# Designing a nanobody against FDXACB1

An arginine sits on a helix of human ferredoxin-fold anticodon-binding domain-containing protein 1 (FDXACB1). It is a versatile residue, offering a positive charge, hydrogen-bond donors and a long side chain for packing. Nearby lie acidic residues, a short loop and a strand.

The target sequence is: LYPPCYVHDVSFWIDQKKGFDELEFHTVARAVSQDTIISIQFLSRFQHPKTQQVSLCYRLTYQTCDKALTQQQVASMQSQFRKEIQQHLYVIPR

The starting nanobody is: QVQLQESGGGLVQPGGSLRLSCAASGFTFSSYYMYWVRQAPEKGLEWVSTISSSGSTIYYKDSVKGRFTVSRDNAKNTLYLQMNSLKPEDAAQYYCARDTYTYTVEGSTRTATWTFDYRGQGTQVTVSS

Predicted complex (target, then binder):
């Protein structure tokens, strides 16, 4: 049996005045997932043509070697991650 | 040349305490997030704690929360890990690390993977009954 692998995307508007700290973004992902996110892929940057707001999109891959993750566990981690980046990175989820 | 040197490890009984130190040189210490990681025999490196450049944001692995405290003194270029209520499962070689990520770029996308390229020689923590 192979452990399942879950992929979730996250998109958010950044606070251009404070900037976006990508190292902190990766740090929050590790802490919330307790090391179950094995890769983070930057997908895209979008700048809204009217408001000039910038959004970023990342892809998170969840997998462990020693325990099978459930869809519910991953969904809970993803939900908590979205809350934490809002608090620590001052982003607004899309 | 980046240098990190850990110290303060030793042998303790379960429930005991140790304070690890990491002396940094060769870079602007106050500008970098710092990490504690550990490695038990025949296991991979395990993240333990992260502290932001100013020390204002701190994260811990769940299994050490409430027992370990990370801190830094940017004037002395030193990172600390206070370990209380030590358990046998905490026994490991402990390393301090800077910049734990590398990026792989493929076209317009990039993928971050965890690395510990900038770390010291480590200090051994042994917990015996």
């Amino acid at each position: 049996l192979y452990p399942p692998c879950y992929v979730h995307d996250v998109s958010f508007w950044i606070d251009q005045k404070k900037g976006f700290d990508e190292l902190e973004f990766h740090t929050v992902a590790r802490a919330v997932s307790q090391d179950t996110i094995i890769s983070i892929q930057f997908l895209s940057r979008f700048q809204h043509p009217k408001t000039q707001q910038v959004s970023l999109c990342y892809r998170l891959t969840y997998q462990t070697c020693d325990k099978a993750l459930t869809q519910q566990q991953v969904a809970s981690m993803q939900s908590q991650f979205r809350k934490e980046i809002q608090q620590h990175l001052y982003v607004i989820p899309r | 040349q980046v240098q990190l040197q850990e110290s303060g490890g030793g042998l303790v009984q379960p429930g005991g305490s140790l304070r690890l130190s990491c002396a940094a040189s060769g870079f602007t210490f106050s500008s970098y997030y710092m990490y504690w990681v550990r490695q038990a025999p025949e296991k991979g490196l395990e993240w333990v704690s992260t502290i932001s450049s100013s020390g204002s944001t701190i994260y811990y692995k769940d299994s050490v929360k409430g027992r370990f405290t990370v801190s830094r003194d940017n004037a002395k270029n030193t990172l600390y890990l206070q370990m209380n209520s030590l358990k046998p499962e905490d026994a490991a070689q402990y390393y301090c690390a800077r910049d734990t990520y590398t990026y792989t770029v493929e076209g317009s996308t990039r993928t971050a993977t965890w690395t510990f390229d900038y770390r010291g020689q480590g200090t051994q923590v042994t917990v015996s009954s």

Both chains are numbered sequentially, without an antibody numbering scheme, and the binder's variable loops are called CDR1, CDR2 and CDR3. Every statement about binding, like every structure, comes from a computed model of the interface, not a measurement. Each design edits the best one so far, called the working design.

## The binder loops and framework position 61

Design 1 changes Y to A at position 33, T to V at position 109 and T to S at position 115. Predicted affinity rises sharply. The starting nanobody has no reliable placement on the target, but now binder A33 rests against target T27 and binder V109 against target Q41, while S115 has no lasting contact. A smaller residue at 33 may let the helix approach, although no edit is tested alone. All three pass into the working design.

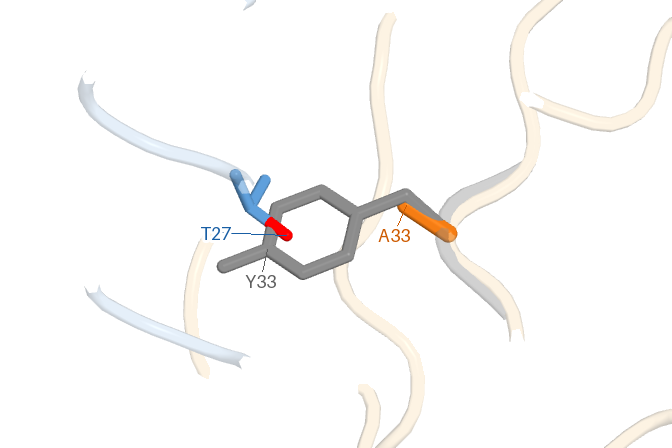
Y to A at position 33 beside target T27, with the old binder overlaid on the new pose, the old side chain gray, the new one orange and the target residue blue. Dashes in these pictures mark polar contacts in a single prediction; only those that persist from model to model count as bonds in the text.

Design 2 changes K to A at position 61, V to Y at position 105 and D to Q at position 117. The result is a large predicted loss. Binder D117 lies near target D35, so removing its charge might ease repulsion, yet the model can no longer place the binder with confidence. Neither K61 nor V105 has a steady contact whose loss would explain this.

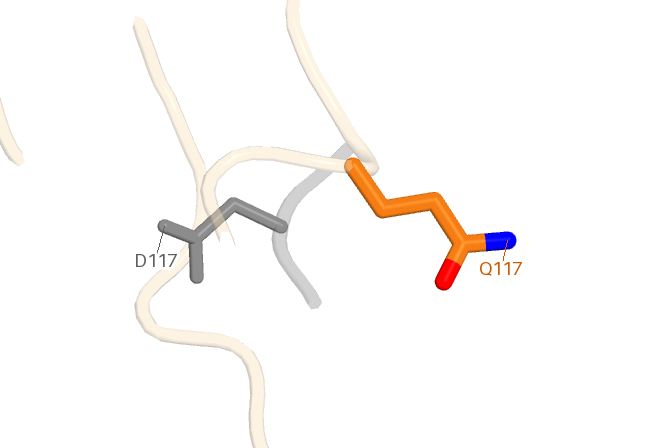
D to Q at position 117, with the old binder overlaid on the new pose and no target residue near enough to draw.

Design 3 combines V to Y at position 105, S to T at position 115 and D to Q at position 117, and is predicted to diminish binding. None of the new side chains engages the target. The interface shifts instead: binder W47 meets target A31, Q34 and D35, while binder S52 and S54 lose their hydrogen bonds to target E24. Those bonds may be worth more than the new packing.

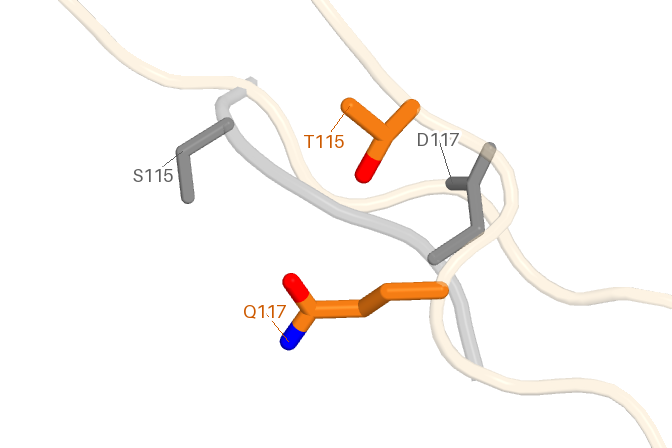
D to Q at position 117 and S to T at position 115, with the old binder overlaid on the new pose and no target residue in drawing range.

In design 4, S to N at position 52 accompanies K to A at position 61. The predicted effect is strongly negative. In the working design, binder S52 hydrogen-bonds to target E24 and lies against T27. After the edits there is no dependable pose in which to judge the asparagine.

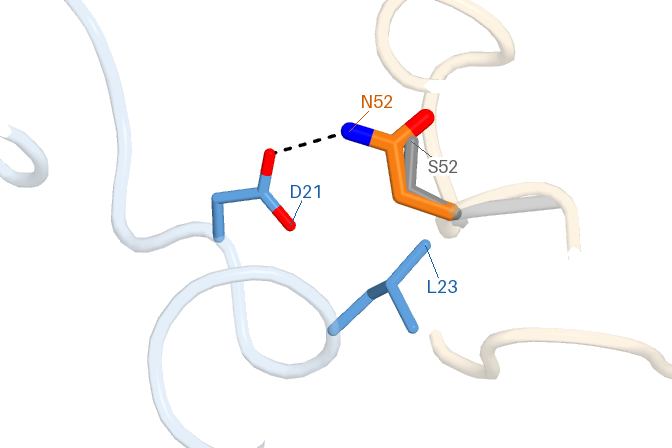
S to N at position 52 with target D21 and L23, the old binder superposed on the new pose.

Design 5 changes K to E at position 61, V to Y at position 105 and D to Q at position 117. Predicted affinity falls steeply, and the placement is again uncertain. Design 3 shares the latter two edits and keeps a pose, which suggests that this working design depends on K61, for reasons its contacts do not reveal.

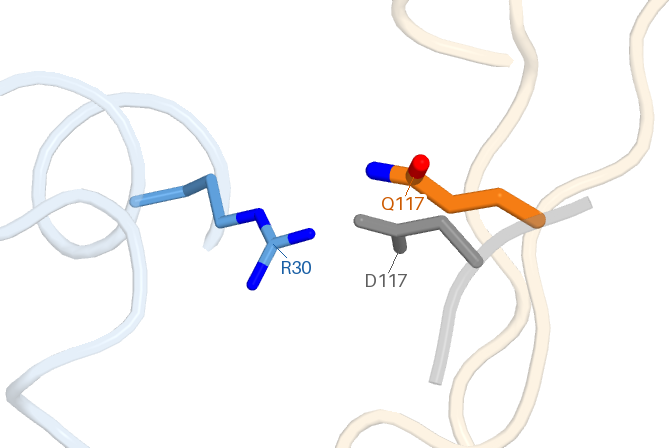
D to Q at position 117, shown with target R30.

Design 6 joins S to R at position 54 with V to Y at position 105 and D to Q at position 117, for a predicted loss. Binder S54 hydrogen-bonds to target E24. An arginine could in principle form a salt bridge there, but R54 finds no stable partner, and neither does Y105 or Q117. Binder S52 and S56 also release E24, and a new bond from binder Y35 to target R30 apparently cannot compensate.

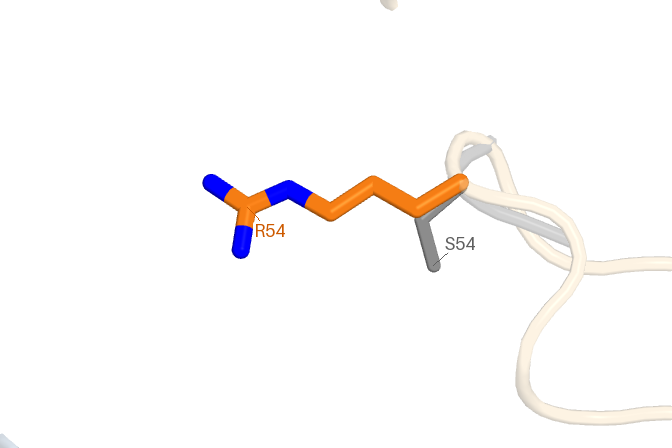
S to R at position 54, with the old binder superposed on the new pose and no target residue close enough to show.

## CDR3, CDR2 and the target's acidic residues

Design 7 changes T to I at position 100, V to Y at position 105 and F to Y at position 116. It is predicted to boost binding slightly. Binder F116 has no steady contact, whereas Y116, with its added hydroxyl, hydrogen-bonds to target D35 and packs against it. I100 and Y105 make no lasting contact.

Elsewhere, binder Y35 settles against target R30 and binder W47 against target A31 and Q34, while binder S52 and S54 give up their bonds to target E24. That trade may explain why the gain is small. This becomes the working design.

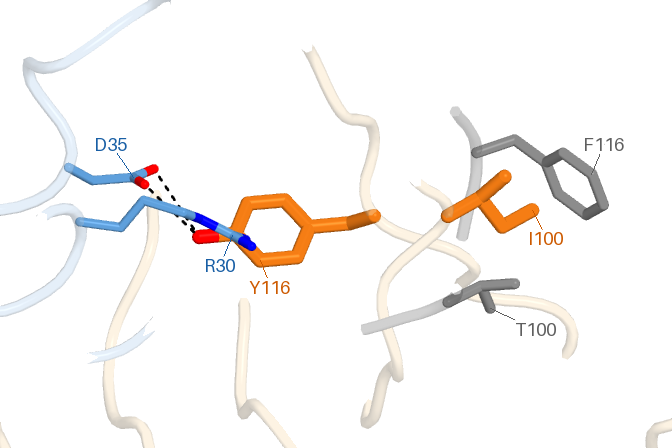
F to Y at position 116 and T to I at position 100 with target R30 and D35, the old binder overlaid on the new pose.

Design 8 changes A to T at position 33, S to N at position 52 and K to A at position 61. Predicted affinity holds about level. Binder N52 hydrogen-bonds to target E24, which the shorter serine now only grazes. Positions 33 and 61 still just brush target T27 and Q34, respectively. Binder D62 loses a hydrogen bond to Q34, perhaps offsetting the new one, and the edits are not kept.

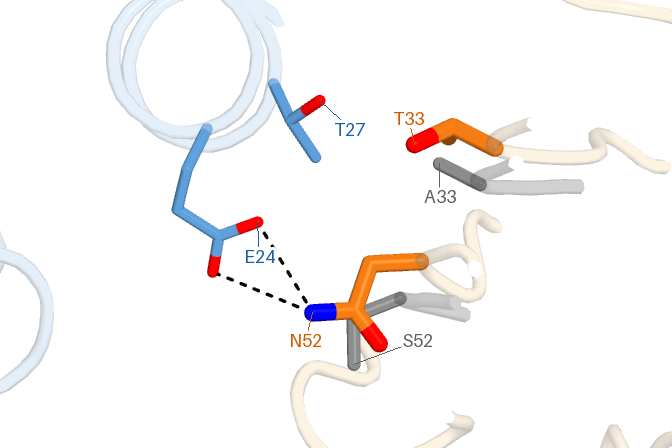
S to N at position 52 and A to T at position 33, with target E24 and T27.

Design 9 makes only S to N at position 52 and K to A at position 61, and the predicted effect is neutral. Binder N52 again bonds to target E24, but hydrogen bonds from binder Y59 to target H88 and binder D62 to target Q34 disappear. The working design stands. The same edits are very costly in design 4, so their effect depends on the surrounding sequence.

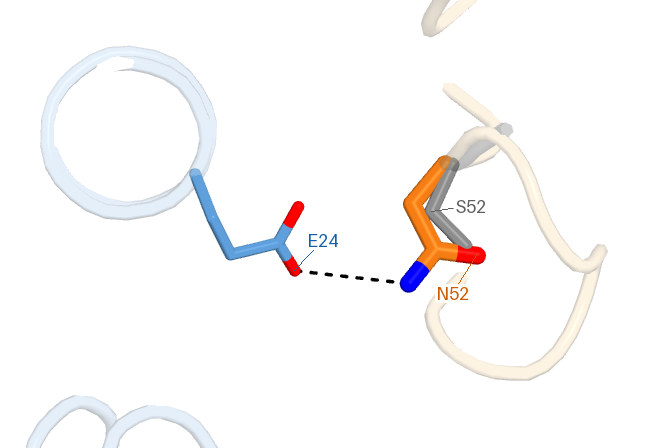
S to N at position 52, with target E24.

Design 10 changes I to T at position 100 and Y to F at position 116, giving a large predicted loss. Lacking the hydroxyl, binder F116 makes no bond to target D35 and only skims R30. Backbone hydrogen bonds between binder Y60 and D62 and target Q34 also vanish. Since neither residue at 100 has a steady contact, Y116 is the likelier anchor, though the two edits are not separated.

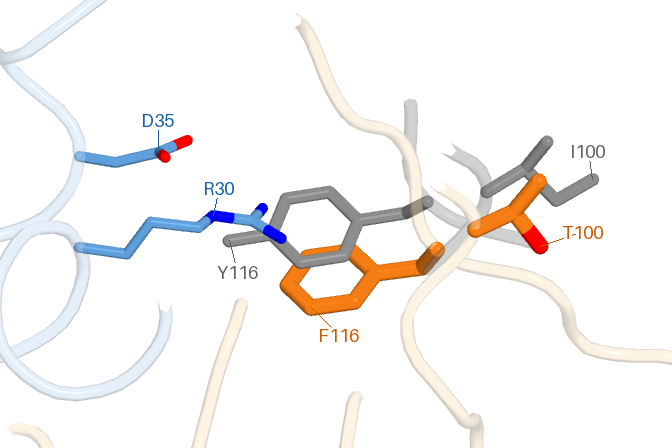
Y to F at position 116 and I to T at position 100, with target R30 and D35.

Design 11 pairs S to K at position 53 with T to I at position 57, leaving predicted binding essentially unchanged. Binder K53 forms a salt bridge with target D21 where serine has no partner, and I57 touches target E24 as well as threonine's neighbor, H88. Lost hydrogen bonds from binder Y59 and D62 may cancel these additions. Neither edit is adopted here.

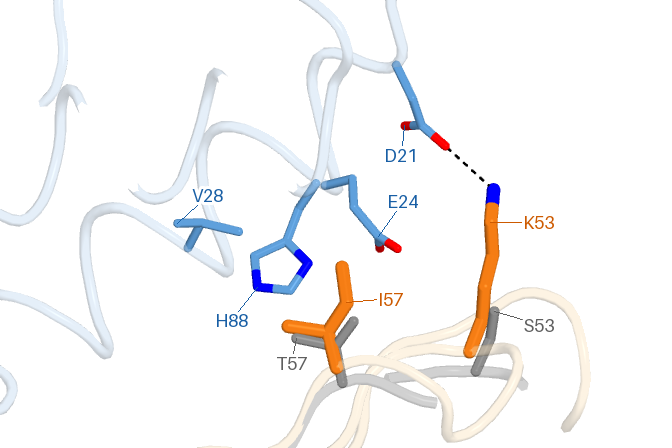
T to I at position 57 and S to K at position 53, with target D21, E24, V28 and H88.

Design 12 changes I to V at position 100 and D to Q at position 117. Predicted affinity hardly moves. Neither position holds the target before or after, which fits their tolerance of these edits, although binder D99 stops packing against target R30. The working design is retained.

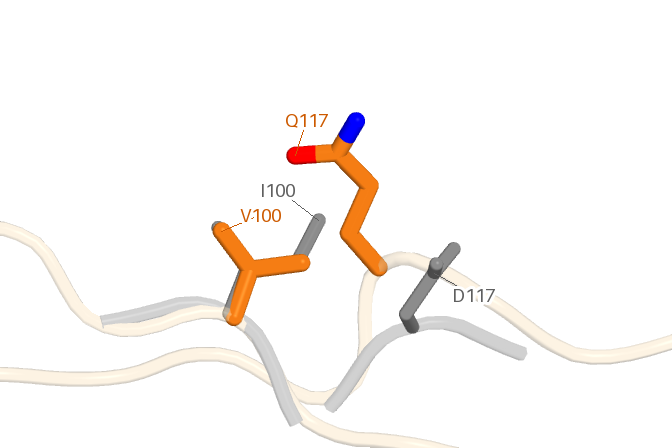
I to V at position 100 and D to Q at position 117, with no target residue near enough to draw.

## CDR2 and the target helices

Design 13 combines S to N at position 52, T to I at position 57 and K to A at position 61, for a slight predicted gain. Binder N52 turns a glancing contact with target E24 into packing and a hydrogen bond. Binder I57 keeps the contact with target H88, A61 remains marginal at target Q34, and binder D62 loses a bond to Q34. Only I57 distinguishes this from design 9, so its nonpolar bulk may help in this combination, despite the level result in design 11. All three edits are kept.

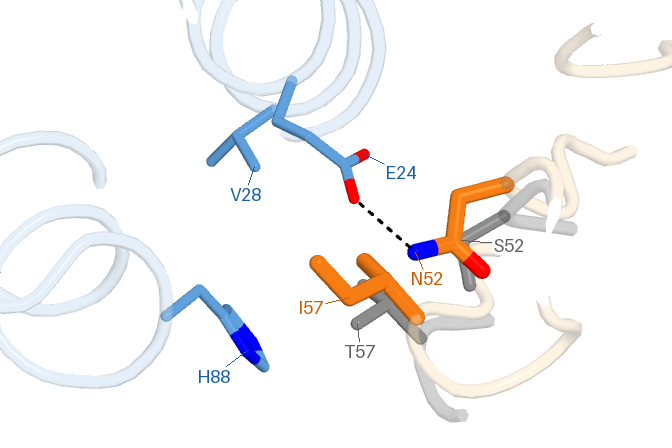
T to I at position 57 and S to N at position 52, with target E24, V28 and H88.

Design 14 changes N to Y at position 52, I to Y at position 57 and Y to I at position 116. It is predicted to diminish binding greatly. Binder Y52 leaves target E24 for T27, R30 and A31, while Y57 keeps target H88 and adds V28 and hydrogen bonds to E84. However, binder I116 cannot supply the side-chain bond to target D35, and binder Y35 moves from target R30 to D35. The bulky rings may displace the binder, or the missing hydroxyl may dominate. New contacts alone do not ensure a predicted gain.

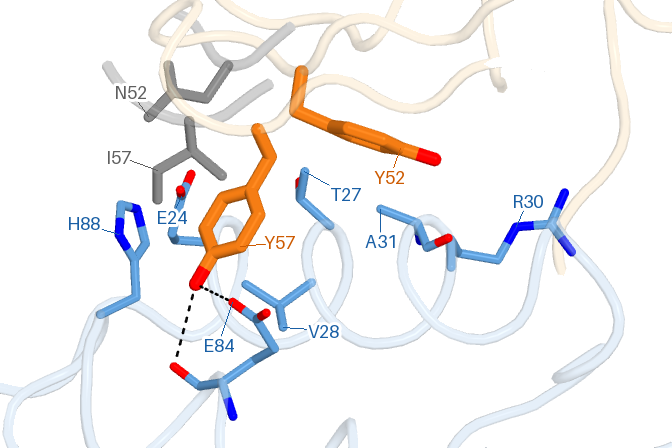
I to Y at position 57 and N to Y at position 52, with target E24, T27, V28, R30, A31, E84 and H88.

## The whole interface

Design 13 is the best overall, with a confidently modelled interface and a large predicted gain over the start. It carries the edits of designs 1, 7 and 13.

Its sequence is: QVQLQESGGGLVQPGGSLRLSCAASGFTFSSYAMYWVRQAPEKGLEWVSTINSSGSIIYYADSVKGRFTVSRDNAKNTLYLQMNSLKPEDAAQYYCARDIYTYTYEGSVRTATWSYDYRGQGTQVTVSS

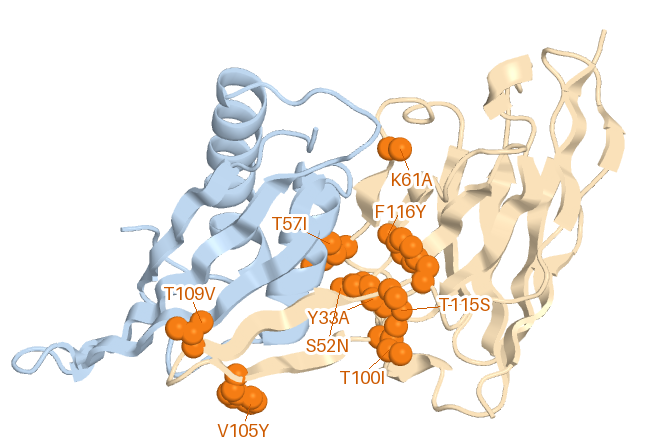
The final complex, with the target pale blue, the binder pale orange and side chains that differ from the start as orange spheres.

The predictions favor a binder that surrounds target R30 with an acid, D99, and the aromatic rings of Y35, Y101 and W114. Along the target strand, binder R110 and A112 pair backbone to backbone with F42 and I40, while nonpolar V109 covers target Q41 and L43. Binder R110 also forms a salt bridge with target E22. Around target A31 and Q34, the binder supplies aromatic packing from W47 and Y59 and backbone bonds involving Y60 and D62.

Among the edited positions, the predictions favor tyrosine at 116 to bond with target D35, asparagine at 52 for target E24, isoleucine at 57 against target H88 and a small residue at 33 near target T27, though most of this evidence comes from combined edits. They disfavor the combinations that remove the hydroxyl at 116, put arginine at 54 or place large rings at 52 and 57, and they tolerate replacing K61 only once the edits of design 7 are present.